# Fitting a minibinder to S-ribosylhomocysteine lyase

This site on S-ribosylhomocysteine lyase from Bacillota poses a problem of mixed chemistry. Its strands carry aromatic and aliphatic side chains alongside polar ones, with charged residues nearby, so a binder has to cover greasy surface without stranding polar groups away from water.

Target sequence: MEKIPSFCKDHDNLQTGLYLSTVQQGVSTFDLRMKTPNGGDYVPPKALHTIEHIIATLLRNGPHKENIIYFGPMGCRTGFYLLTVALSFKQVLGELRRAFSLGAQAEEIPGSSKKECGNYLEHDLDGARKECAAYAAILSEVKADD

Starting minibinder, 73 residues: SKRKILLAVAYRLRRQFDENGGPDGAERFARYEQKFAERGLDPDHPDRIEAMPDAQMFEIIRELMDQAAAELQ

Backbone model:
């Protein structure tokens, strides 16, 4: 029985890291697991919302923007989903390392004005920077050629 | 095919509403299926999907999924 290409772990019990969850019809879904599901910890809602704006902007303006379908938060607030076409795990890992490293140093929140964001008052830049830095450290230990 | 990409996106979105949409999750997801269709992304009309430029399709997907994520916050 074949395992998921990136890892031999159960998707429902993943630790922190980066995981290729599914490939459906050429669309890859990556789980960006920033907190463990069994740790009782989560990304605070305002920080999660701010991370979404920062990282989505970086991805949409990055070298792989044409291959990024969607980036958005998990409902359980332990991370994000990233949907792509035609990108390898190594390419996604490199792009995420770039984006989260830059997010850790972000000085403003892209698209946070009332016209650009329906919840423009629900942001936390300092929290987002901290969480981005933590996840960038996690990504630095992910193996590139699985 | 772009129709299959749309179905994969819809599967992910349905899962988000199942996990975070409360008792009305299925109905709320169904409203997004309608929003996709109104923008020309209707699985029952694959010729319209395939005729749409890739960049346009991805932009619509991004806009509607961002809207859904904001709704679920």
């Amino acid at each position: 029985m074949e395992k998921i290409p990136s890892f031999c772990k159960d998707h429902d019990n993943l630790q922190t890291g980066l995981y290729l969850s599914t490939v459906q019809q050429g669309v890859s879904t990556f789980d960006l697991r920033m907190k463990t599901p069994n740790g009782g910890d989560y990304v605070p809602p305002k920080a999660l919302h701010t991370i979404e704006h920062i990282i989505a902007t970086l991805l949409r303006n990055g070298p792989h923007k044409e291959n990024i379908i969607y980036f958005g938060p998990m409902g359980c607030r332990t991370g994000f989903y990233l949907l792509t076409v035609a990108l390898s795990f190594k390419q996604v890992l490199g792009e995420l390392r770039r984006a989260f490293s830059l997010g850790a140093q972000a000085e403003e929140i892209p698209g946070s004005s009332k016209k650009e964001c329906g919840n423009y008052l629900e942001h936390d830049l300092d929290g987002a920077r901290k969480e981005c830095a933590a996840y960038a450290a996690i990504l630095s230990e992910v193996k590139a050629d699985d | 095919s772009k129709r299959k990409i749309l179905l994969a996106v819809a599967y992910r979105l349905r899962r988000q509403f199942d996990e975070n949409g409360g008792p009305d999750g299925a109905e709320r997801f169904a409203r997004y299926e309608q929003k996709f269709a109104e923008r020309g992304l209707d699985p029952d009309h694959p010729d319209r999907i395939e005729a749409m430029p890739d960049a346009q399709m991805f932009e619509i997907i991004r806009e509607l999924m961002d809207q859904a994520a904001a709704e679920l916050q």

All the structures here were computed models, and the binding outcomes were predicted from them rather than measured. Each variant made one binder edit to the working design, meaning the best design up to that point.

## 1. Gln16 to Met

Gln16, in helix 1, had no assignable contacts because the starting design could not be placed reliably on the target. Methionine was predicted to be unfavorable for binding. The placement stayed uncertain, leaving no structural explanation.

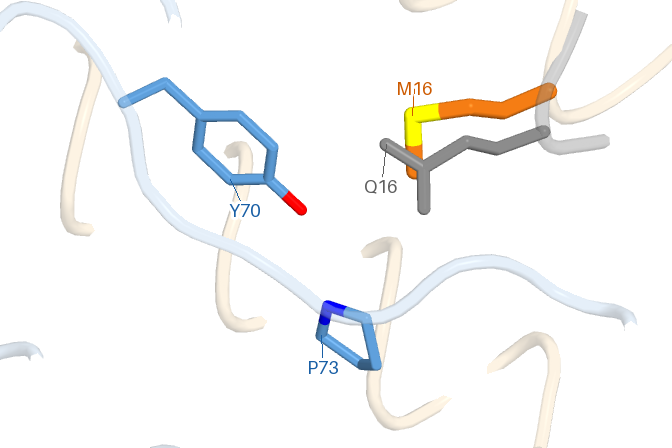
Gln16 to Met, with the old side chain in gray, the new one in orange, and target Tyr70 and Pro73 in blue. Only one of the repeated predictions is pictured each time, with dashes for its possible hydrogen bonds; only those that persist from model to model count as bonds in the text.

## 2. Asn20 to Gln

Asn20, further along helix 1, likewise had no defined partners. With glutamine there, the modelled complex weakened. The amide gained one carbon of reach, but there was still no dependable pose to interpret.

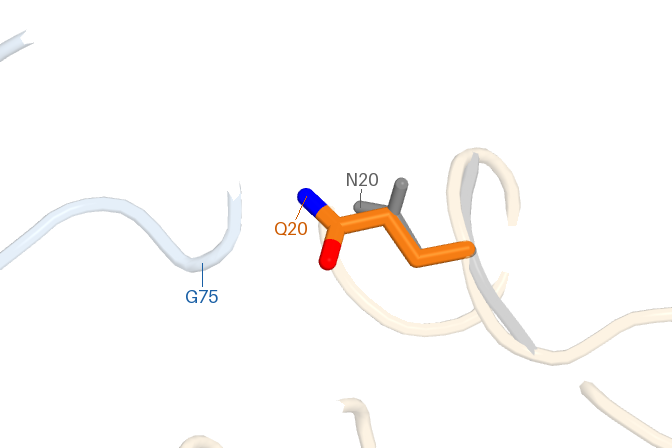
Asn20 to Gln near target Gly75, with the old binder overlaid on the new pose.

## 3. Ala69 to Thr

Ala69 sat in helix 4, its contacts also unknown. The prediction for threonine was a setback, and the pose remained unresolved. Beta-branched residues suit helices less well than alanine, which may have contributed.

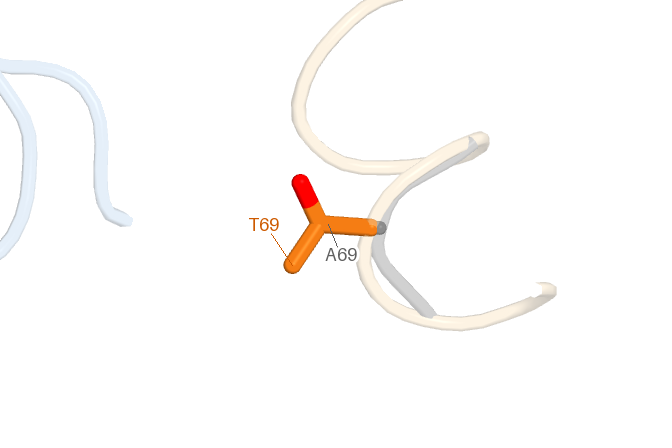
Ala69 to Thr, with the binders overlaid and no target residue near enough to draw.

## 4. Tyr11 to Glu

Tyr11, in helix 1, had no established contacts either. With glutamate, the binder ended up binding better in the prediction, and this became the working design. A credible pose emerged, with Glu11 against target Gln24. A flexible polar side chain may have suited that neighbor better than a bulky ring.

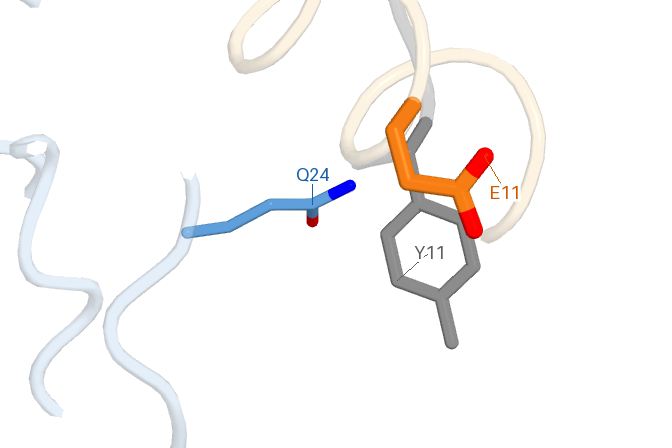
Tyr11 to Glu beside target Gln24.

## 5. Glu11 to Ser

Glu11 rested against target Gln24. Compared with the working design, the serine variant had far weaker predicted binding and could no longer be placed reliably. Since both tyrosine and serine fell short, glutamate's reach or charge probably mattered beyond simply removing the ring.

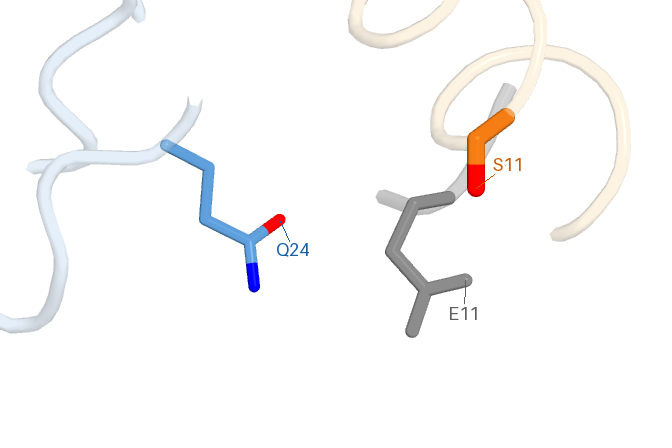
Glu11 to Ser beside target Gln24.

## 6. Met65 to Leu

Met65, in helix 4, lay against target Tyr70 and hydrogen-bonded to it through the binder backbone. Set against the working design, the leucine variant's computed binding was far inferior. The pose became uncertain, perhaps because this arrangement could not accommodate a branched side chain in place of flexible methionine.

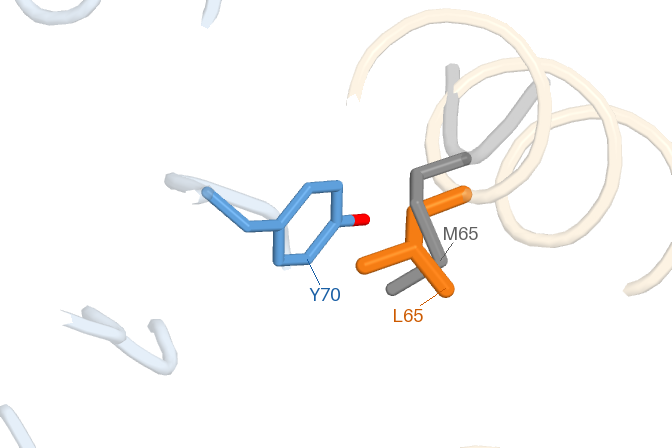
Met65 to Leu beside target Tyr70.

## 7. Lys4 to Arg

Lys4, early in helix 1, touched target Gln25. Arginine was neutral for predicted binding and was not kept. It met the same residue, suggesting that either long, positive side chain could serve.

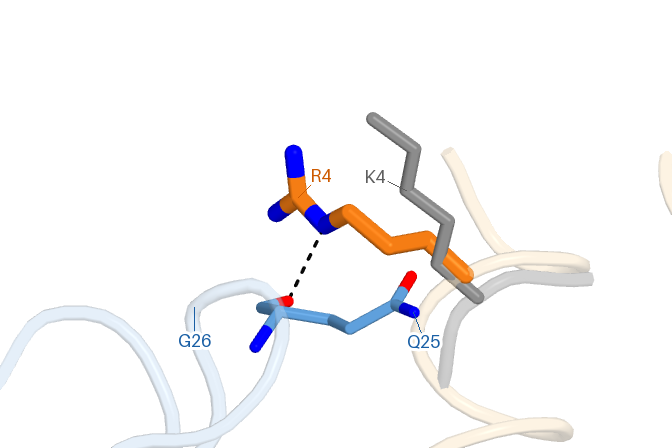
Lys4 to Arg near target Gln25 and Gly26.

## 8. Ala8 to Asp

Ala8, in helix 1, sat against target Val27. Owing to the aspartate, the modelled complex weakened sharply, and no trustworthy pose remained. Pressing a carboxylate against valine would cost it water and offer no polar partner, a likely cause along with the added bulk.

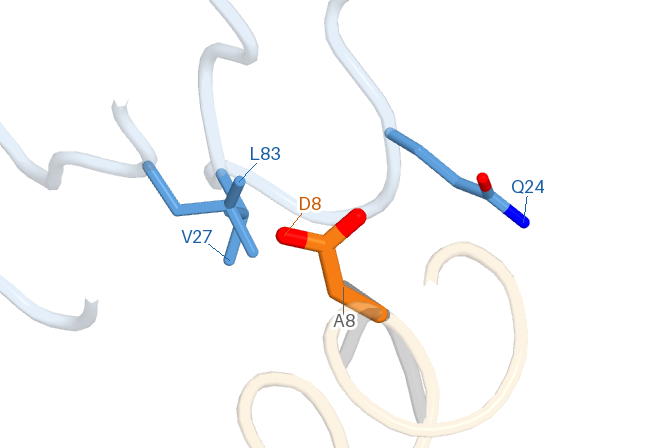
Ala8 to Asp, overlaid on the earlier pose, with target Gln24, Val27 and Leu83.

## 9. Arg12 to Phe

Arg12, in helix 1, leaned on target Tyr81 and Leu83. The prediction for phenylalanine was a large improvement, and the edit was carried forward. Phe12 kept both partners and added target Tyr70. This hydrophobic strand surface probably accepted a ring much more readily than a charge.

The binder also shifted. Its Ala8 reached target Gln24 and Gln25, and its Arg62 hydrogen-bonded to the backbone of target Glu66. Meanwhile, binder Ile5 left target Val27 and Val85, and binder Met65 lost its backbone hydrogen bond.

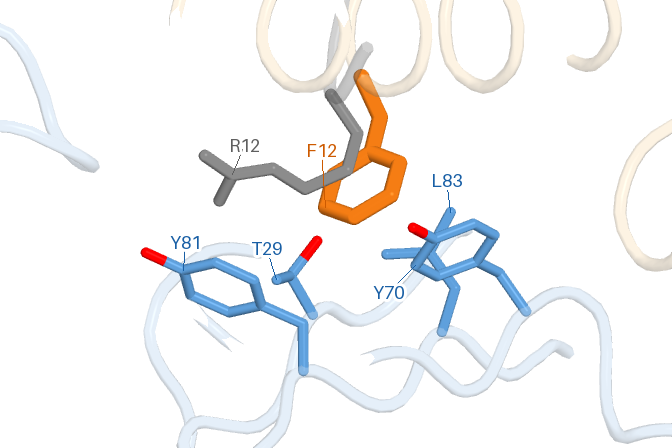
Arg12 to Phe among target Thr29, Tyr70, Tyr81 and Leu83.

## 10. Asn20 to His

Asn20 now grazed target Pro73 and Gly75. With histidine, the binder was predicted to bind worse. His20 only brushed Gly75, and the pose moved. Binder Ile5 regained its valine contacts, but binder Phe58 lost target Val85, binder Arg62 lost target Glu66, and binder Asp66 approached the similarly negative target Glu52. These distant changes may explain the cost.

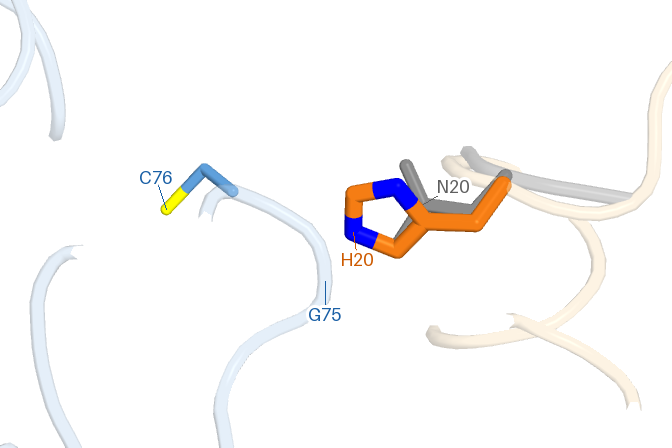
Asn20 to His near target Gly75 and Cys76, with the old binder overlaid on the new pose.

## 11. Gln16 to Arg

Gln16 now touched target Tyr81. Against the working design, arginine gave equivalent predicted binding, so glutamine stayed. Arg16 added target Tyr70 while binder Ala8 lost target Gln25, possibly an even trade.

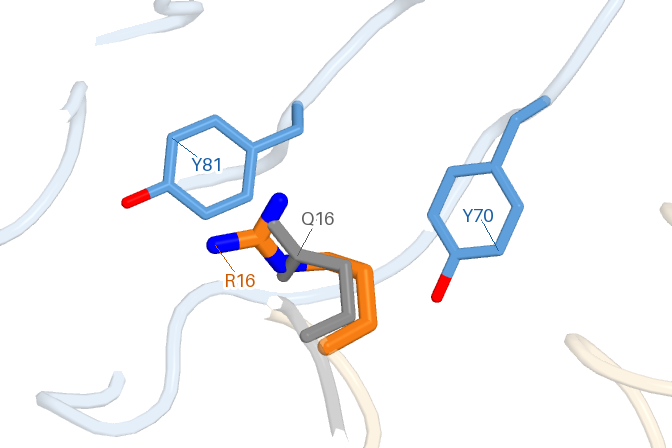
Gln16 to Arg near target Tyr70 and Tyr81.

## 12. Ala69 to Tyr

Ala69 lay against target Tyr70. The tyrosine variant's computed binding proved inferior to the working design's. The new ring met target Pro73 instead, and the binder moved: its Phe12, Gln16 and Phe58 lost target Tyr70, Tyr81 and Val85, respectively, and its Asp66 neared target Glu52. Although binder Ile5 recovered its valine contacts, the extra bulk seemed to disrupt more than it added.

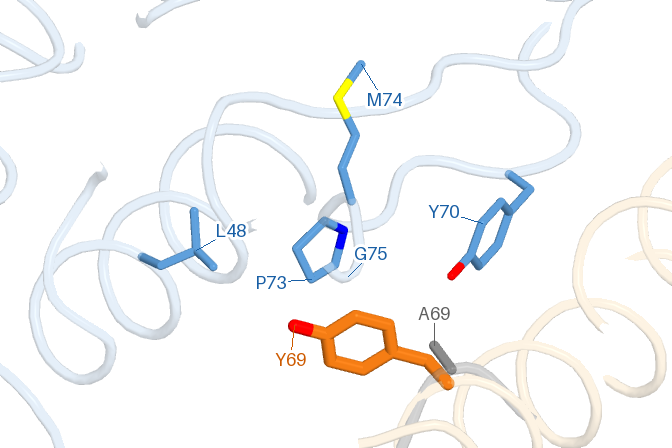
Ala69 to Tyr, with the binders overlaid, near target Leu48, Tyr70, Pro73, Met74 and Gly75.

## 13. Asp54 to Gln

Asp54, in helix 4, had no consistent target partner. Glutamine was favorable for predicted binding and joined the working design. Gln54 hydrogen-bonded to the backbone of target Glu66, where a longer, neutral amide plausibly fitted better than a second acid.

In the adjusted pose, binder Ile5 met target Val27 and Val85, and binder Glu11 settled against target Gln24. Binder Arg62 gave up target Glu66, and binder Met65 lost target Ile69.

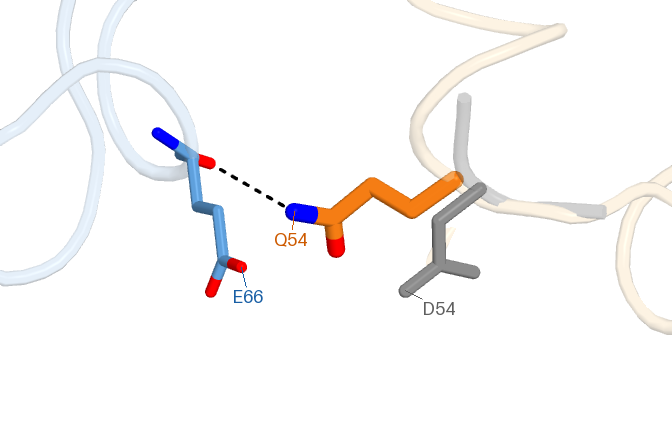
Asp54 to Gln beside target Glu66, with the old binder overlaid on the new pose.

## 14. Phe58 to Val

Phe58, in helix 4, covered target Ile68 and Ile69. With valine, the modelled complex weakened. Val58 reached only Ile69, which binder Ile5 now also touched, and binder Gln54 lost its hydrogen bond. Valine was probably too small to span both isoleucines.

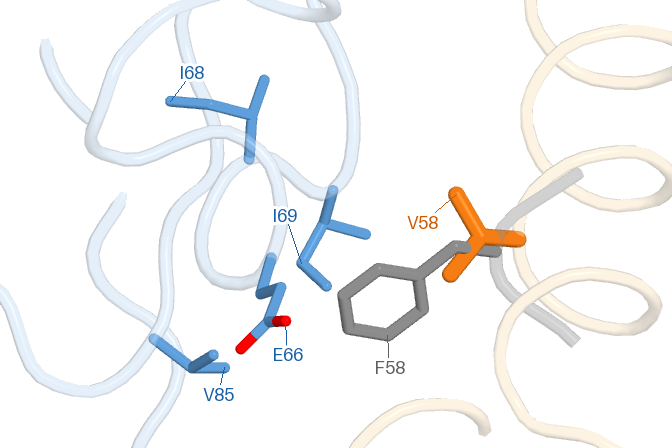
Phe58 to Val among target Glu66, Ile68, Ile69 and Val85.

## 15. Lys2 to Asn

Lys2, at the start of helix 1, made no lasting target contact. With asparagine, the binder was expected to bind about as well as before, and the edit was not kept. Asn2 also found no partner. Binder Gln54 lost its hydrogen bond here too, suggesting that this bond alone did not explain the gain in variant 13.

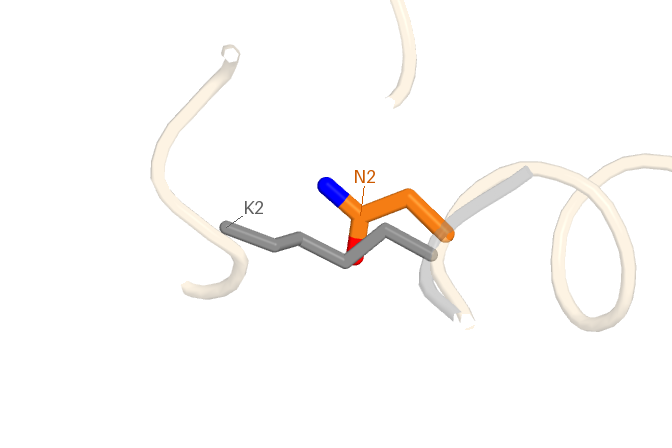
Lys2 to Asn, with no target residue near enough to draw.

## 16. Met65 to Leu

Met65 still touched target Tyr70, now without the backbone hydrogen bond. Relative to the working design, leucine gave equivalent predicted binding, and methionine stayed. Leu65 preserved the Tyr70 contact. The same edit had been very costly in variant 6, so the intervening edits and pose shifts had apparently made this position more forgiving.

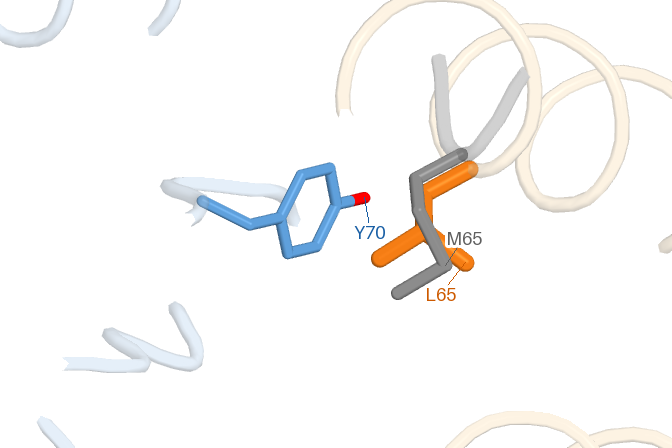
Met65 to Leu next to target Tyr70.

## The best design and what the target favors

Variant 13 was the best overall, combining Tyr11 to Glu, Arg12 to Phe and Asp54 to Gln. Its predicted binding was far better than the start's, and its interface was modelled with confidence.

Final sequence: SKRKILLAVAEFLRRQFDENGGPDGAERFARYEQKFAERGLDPDHPDRIEAMPQAQMFEIIRELMDQAAAELQ

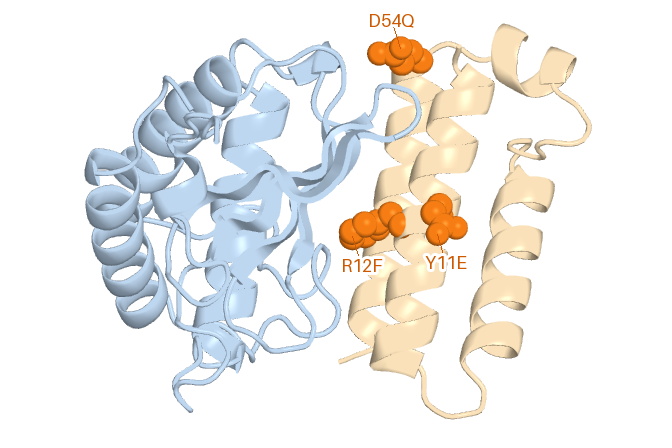
The whole final complex, with the target in pale blue, the binder in pale orange, and side chains that differ from the start as orange spheres.

The predictions favored an interface carried by binder helices 1 and 4. In helix 1, they preferred an aromatic ring at position 12, against target Thr29, Tyr70, Tyr81 and Leu83. They also favored small, nonpolar alanine at 8 beside target Val27, and glutamate at 11 beside target Gln24. Binder Ile5 covered target Val27 and Val85, while positions 4 and 16 each accepted either of the long polar side chains compared.

In helix 4, they favored a neutral amide at 54, a large hydrophobe at 58 over target Ile68 and Ile69, and alanine at 69. Position 65 took methionine against target Tyr70, with leucine tolerated only in the final background. Among unedited binder residues, Glu59 formed a salt bridge with target Arg60, Ile61 touched target Ile69, and Arg62 hydrogen-bonded to the backbone of target Ile68 and Ile69. Just beyond the helix, binder Gln73 hydrogen-bonded to target Arg77. Two like-charge pairings remained, at unknown cost: binder Arg62 near target Arg60, and binder Asp66 near target Glu52.

The predictions argued against charge at binder positions 8 and 12, serine or tyrosine at 11, shrinking 58, and enlarging 20 or 69. Overall, they favored well-sized nonpolar side chains over the target's hydrophobic strands, with long polar ones reaching the polar groups around them.